Q: The target is an archaeal SCP2 domain-containing protein: MIMEDEAERLLMVAVEKFHARVEEDKKLKEAVEGMNKEIRIQFRDDGSWGLTLSCGRLSPPRRAEDEGDITVITDTETLKGILDEELNPIVAYVRGRIKVRGKVEDLLALKALLK

The starting binder is a nanobody, numbered sequentially along its chain: QVQLQESGGGLVAAGGSLRLSCAASGNNFRSGRAGWYRQAPGKERELVASIGRIFSTKYADSVKGRFTISRDNAKNTVYLAMASLKPEDTAVYYCAAYFRRGWSALSEYYDFELYWGQGTQVTVSS

Structure prediction before any mutation:
Amino acid sequence: MIMEDEAERLLMVAVEKFHARVEEDKKLKEAVEGMNKEIRIQFRDDGSWGLTLSCGRLSPPRRAEDEGDITVITDTETLKGILDEELNPIVAYVRGRIKVRGKVEDLLALKALLK
Amino acid sequence: QVQLQESGGGLVAAGGSLRLSCAASGNNFRSGRAGWYRQAPGKERELVASIGRIFSTKYADSVKGRFTISRDNAKNTVYLAMASLKPEDTAVYYCAAYFRRGWSALSEYYDFELYWGQGTQVTVSS
């Protein structure tokens, strides 16, 4: 069982990493600038969280139980491994450790994050 | 080429404290897990503590609560604060850094190569 503040900490790191990537990657910045989407992160070993993507920025994480526009399903160990740059997100996705739901156009706009 | 330089070792009385530092220089050091290993005479080199890019830590059971690993990514430096030292902590302490070699579809994890410093002696007297 992962404590609630660990999941929140991991999401805060992910938000900071996203903002840093947007500032350094013009193509990613252009792809996300016009998006206004509710993102849900469902942890198999914790609960569900929400982030708002608006004007090229992510909100701080909050608990959320609704569907949102884009849903990422994973566990805290997987996210930790990805953020540490130890776990390959492409292979993790192919092997089912990460599932993503949403409109194809939205998912394609965000694929640059898998670089 | 990565160069790892340890400092902070020495002789200390049991119950005392030391702080080890490991400065990294060279191309490509800015990422990856880093840590401290130790090797006592006649024993295998063992993990003491490691810290990931986002500060996730792992500790050997024998040092939990007494040792603290930290890092300053801007300075490319990893620290090991050692408190409540015991004679059994006597060893050569090696800084280690993990560098990503590549990946394959056979593993979810990237392949890493481990690089070592020259070591610094820690001697704890009774």

How does it sit?

A: R33 in CDR1 and R53 in CDR2 form salt bridges with the target's acidic D84, E85 and E86, while I54 rests on its helical V13 and L83. CDR3 follows the target's 85–88 loop and reaches V91, R95 and R97. All structures and binding effects here are computed, not measured, and may be mistaken.

Q: In CDR3, Y109 lies against target L87. What does Y109R do?

A: Predicted affinity is lower, and no reliable pose emerges. A charged side chain probably suits that leucine less than an aromatic ring does.

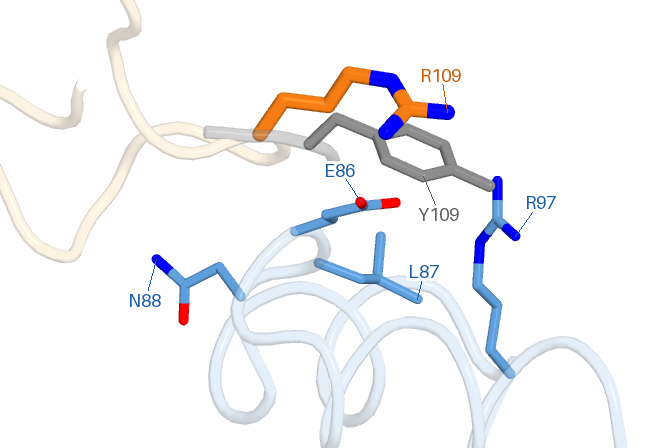
Y109R near target L87 and R97, with the old side chain gray, the new one orange and target residues blue. Only one of the repeated predictions is pictured each time, with dashes for its possible hydrogen bonds; some don't hold up in repeat predictions, and the text doesn't count them.

Q: What about I54P/L106N/E108M/Y110S? I54 hydrogen-bonds to target R9 and D84, L106 to R95. E108 pairs with target R95 and R97, and Y110 covers the 85–88 loop.

A: This design is predicted to bind much more weakly, with no dependable placement. Lost charge pairing or a proline-constrained backbone could contribute, but the substitutions cannot be separated.

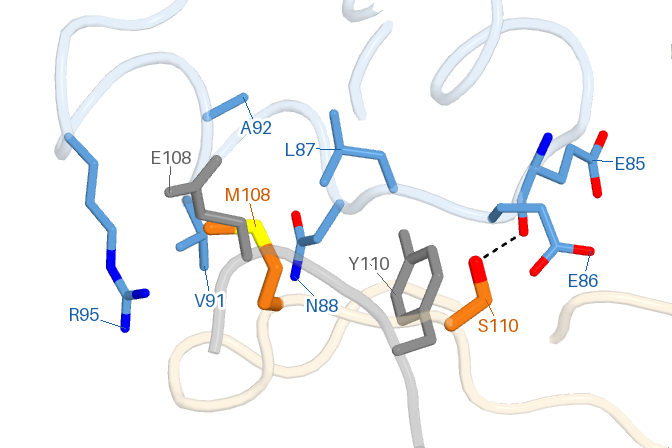
E108M and Y110S with target E85–N88, V91 and R95.

Q: And R33N/G52A/I54M/Y109S? R33 pairs with target D84 and E86, which G52 grazes; I54 contacts V13 and L83, and Y109 contacts L87.

A: The combination is expected to hurt badly, and its pose is uncertain. Removing a positive charge beside the acidic patch is one possible cause.

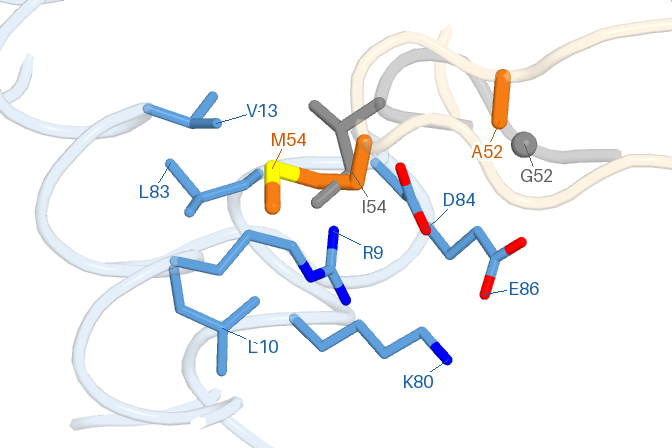
I54M and G52A with target V13, L83, D84 and E86.

Q: F55 in CDR2 only brushes target D84. How does F55V fare?

A: Predicted affinity is much higher, and this becomes the template. V55 nestles against target L10, V13, K80 and L83, and its backbone bonds to D84. Binder R30 gains a salt bridge to target E85, though I54 and S56 lose some packing. Compact valine seems to fit a hydrophobic patch between helices that the bulky ring could not.

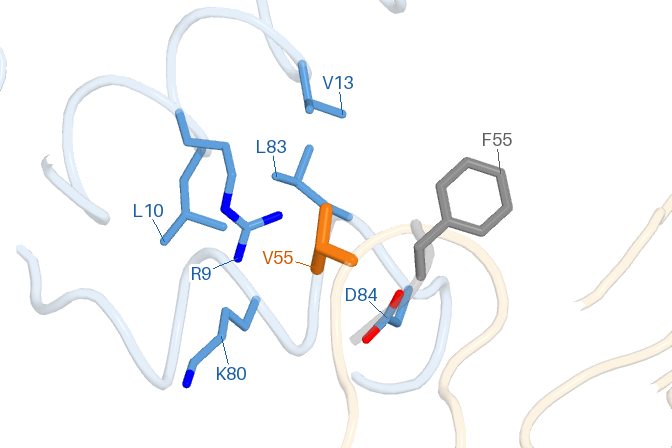
F55V with target L10, V13, K80, L83 and D84.

Q: Y110 lies along target E85 through N88. What happens with Y110N?

A: Predicted affinity is about unchanged, so the template stays. N110 keeps no stable target contact, and the contacts do not explain why that costs so little.

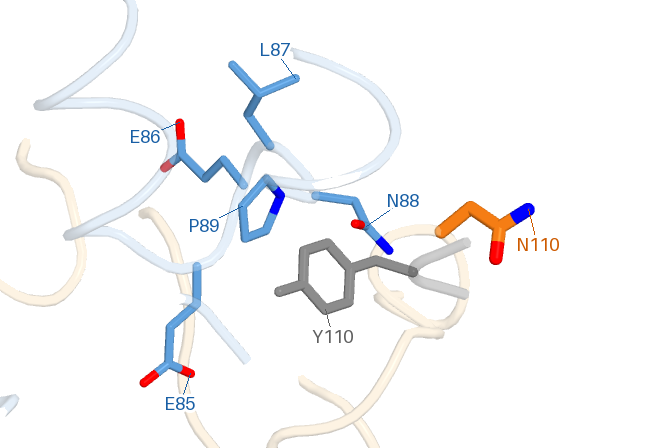
Y110N beside target E85–P89.

Q: How about R53K/I54M/V55S/Y110F? R53 pairs with target E85, I54 touches L83, V55 occupies the hydrophobic patch, and Y110 lines the loop.

A: Binding is predicted to be far weaker, without a trustworthy pose. Polar serine may suit the patch poorly, though it is not tested alone.

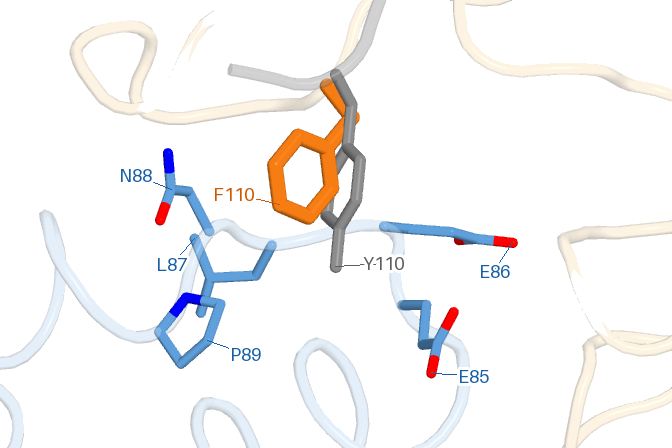
Y110F beside target E85–P89.

Q: Consider R53E/R100M/Y110D/F112I. R53 and CDR3's R100 both form salt bridges with target E85, which Y110 contacts and F112 skims.

A: Predicted affinity is much lower, and the binder has no clear placement. Removing arginines while adding carboxylates plausibly makes it repel the acidic loop.

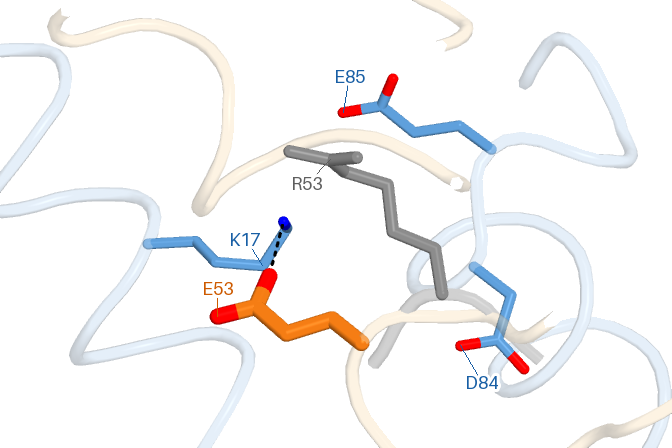
R53E with target K17, D84 and E85.

Q: In the template, R33 rests on target E86 and forms a salt bridge with it. What of R33Y?

A: It is expected to hurt greatly. Y33 still touches target E86 and makes a backbone hydrogen bond with it, and binder F112 gains contact there. The salt bridge is gone, however, suggesting that the charge matters more than contact alone.

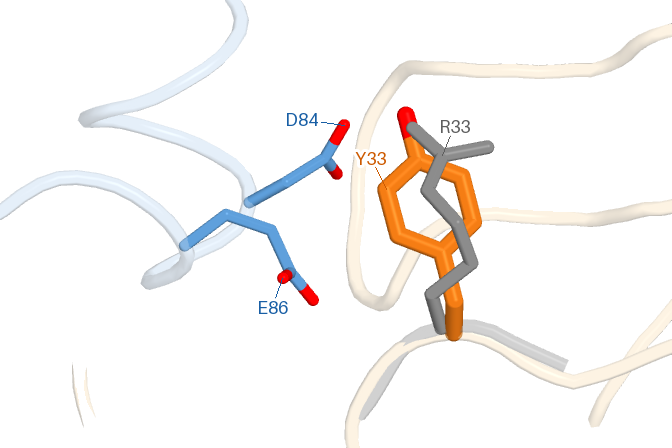
R33Y with target D84 and E86.

Q: What about R30T/R53L/E108T/F112Y? R30 and R53 pair with target E85, F112 just reaches it, and E108 contacts N88 and I90.

A: The design is predicted to bind much more weakly. L53 stays against target D84 and E85, and T108 meets V91, while T30 and Y112 make no lasting contact. The lost salt bridges to E85 are a likely contributor.

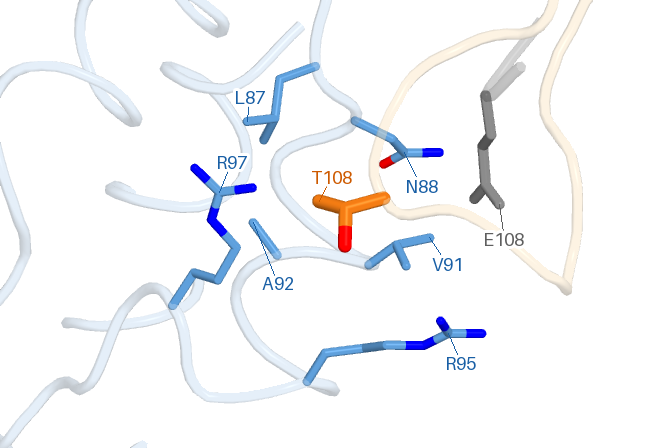
E108T near target N88, V91, R95 and R97, with the old binder laid onto the new pose.

Q: And R30G/G52L/R100G/Y110L? Both arginines pair with target E85, G52 sits at the edge of D84 and E86, and Y110 follows the loop.

A: Predicted affinity is far lower, with no convincing pose. Charge again leaves the E85 region, and leucine might crowd position 52, but neither effect is isolated.

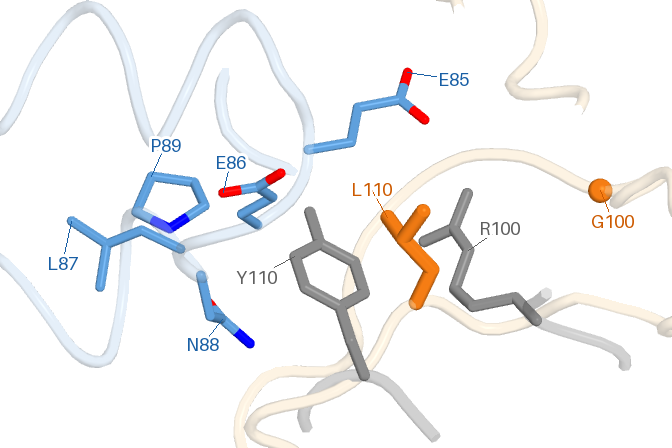
Y110L and R100G beside target E85–P89.

Q: A105 in CDR3 has no consistent target contact in the template. What does A105L do?

A: It is expected to help, and the template now carries F55V/A105L. The L105 backbone bonds to target R95, while binder R53, W103 and E108 gain packing on target E85, V91 and R97, respectively. Since leucine's own bond uses its backbone, it may act by settling CDR3.

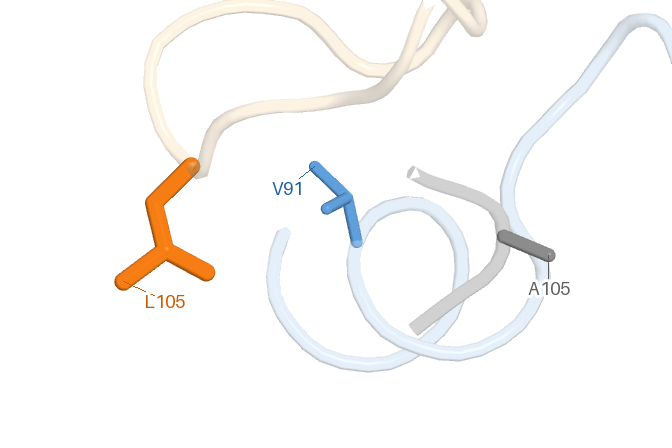
A105L near target V91, with the old binder laid onto the new pose.

Q: Its neighbor S104 lightly touches target V91. What about S104L?

A: This one is predicted to bind more weakly. L104 finds no regular partner, and the contacts just gained by W103, L105 and E108 disappear. The larger side chain may shift CDR3.

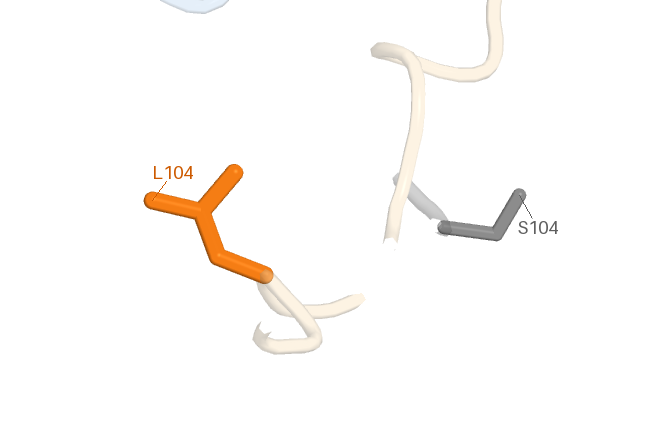
S104L, with the old binder laid onto the new pose and no target residue close enough to draw.

Q: How does G32S/I54L/S56T/L106D fare? G32 has no persistent contact, I54 touches target L83, I54 and S56 hydrogen-bond to D84, and the L106 backbone bonds to R95.

A: Predicted affinity is higher, and all four substitutions join the template. S32 bonds to the target's D84 backbone, L54 extends to V13 and K17, T56 adds packing on K80, and D106 keeps the bond to R95. Binder W103 and E108 also gain contact with target I90 and R95, respectively. A snugger fit may be responsible, but no single substitution can be credited.

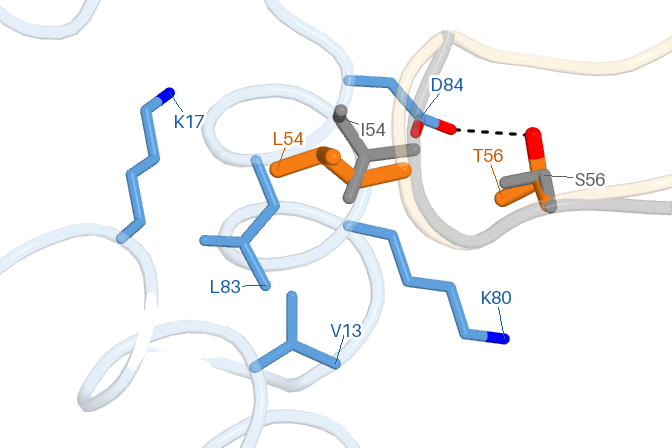
I54L and S56T with target V13, K17, K80, L83 and D84.

Q: E108 now lies against target V91, R95 and R97, pairs with R97, and bonds backbone to backbone with N88. What follows from E108G?

A: Much weaker binding is predicted. G108 retains only the N88 bond, and binder S32, R33 and W103 lose contacts too. Glutamate's reach and charge probably help secure CDR3 against this basic region.

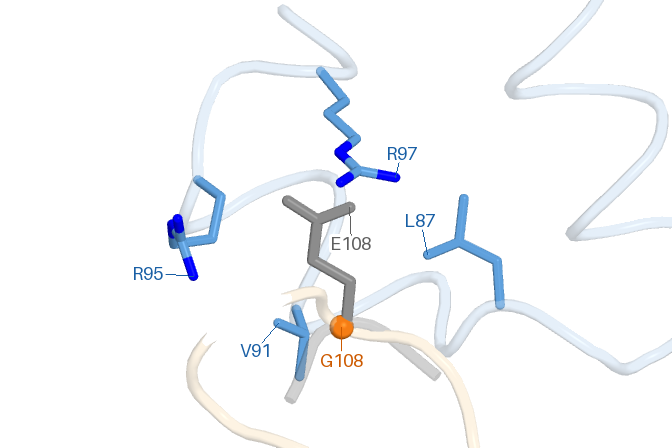
E108G with target L87, V91, R95 and R97.

Q: Y110 covers target E85 through N88, now with a backbone bond to E86. What about Y110T?

A: It is expected to hurt considerably. T110 keeps its hold on target E86 and bonds to the E85 backbone, but leaves L87 and N88, and binder W103 and L105 lose contacts. Since Y110N was neutral in an earlier template, losing the ring is not a full explanation; threonine's branching or the changed surroundings may matter.

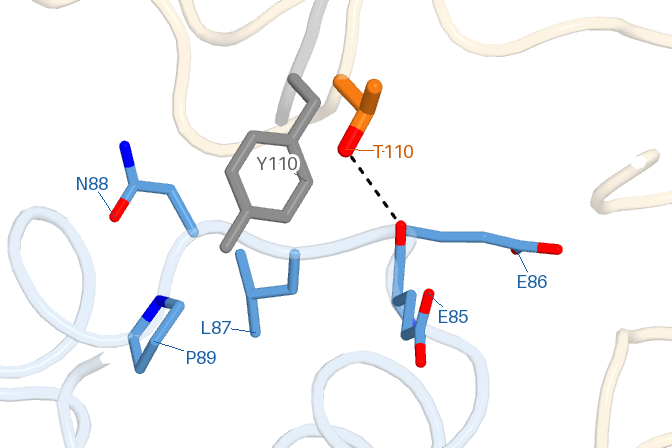
Y110T beside target E85–P89.

Q: And R53L/L54E/T56S/W103G? R53 pairs with target E85, L54 contacts V13, K17 and L83, T56 meets K80 and D84, and W103 rests on N88, I90 and V91.

A: Predicted affinity is much lower, and no pose is well supported. Losing a salt bridge and the tryptophan while placing a carboxylate near hydrophobic residues could all contribute.

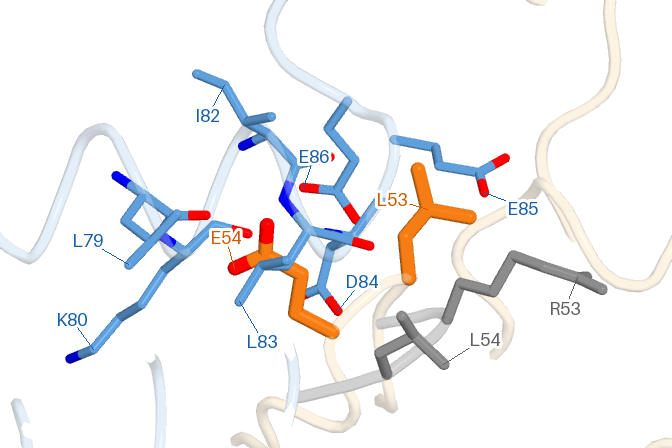
L54E and R53L near target K80 and L83–E86, with the variant laid onto the earlier design's pose.

Q: Which design is best overall?

A: The one carrying G32S/I54L/F55V/S56T/A105L/L106D, predicted to bind much more tightly than the start, with a confidently modelled interface: QVQLQESGGGLVAAGGSLRLSCAASGNNFRSSRAGWYRQAPGKERELVASIGRLVTTKYADSVKGRFTISRDNAKNTVYLAMASLKPEDTAVYYCAAYFRRGWSLDSEYYDFELYWGQGTQVTVSS

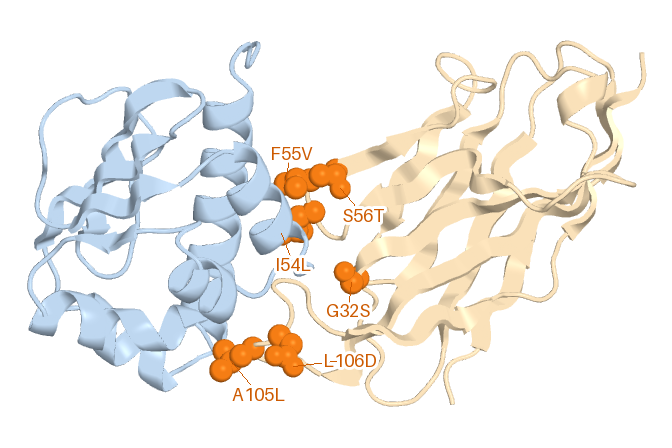
The whole final complex, with the target pale blue, the binder pale orange and side chains that differ from the start as orange spheres.

Q: What does this target want from a binder?

A: The predictions favor positive charge facing target D84–E86. The evidence is clearest for binder R33; R30 and R53 change only in combinations. They also favor a compact hydrophobic residue at 55 against target L10, V13 and L83, flanked in the best design by L54 and T56, with all three backbones bonding to target D84.

In CDR3, they favor leucine at 105, glutamate at 108 facing target R95 and R97, and tyrosine at 109 over L87, with W103 lying on I90 and V91. Tyrosine is the safer choice at 110, although asparagine is tolerated in one template.

They disfavor stripping arginines from around the acidic patch or adding acids there, as well as phenylalanine at 55, leucine at 104, glycine at 108, arginine at 109 and threonine at 110.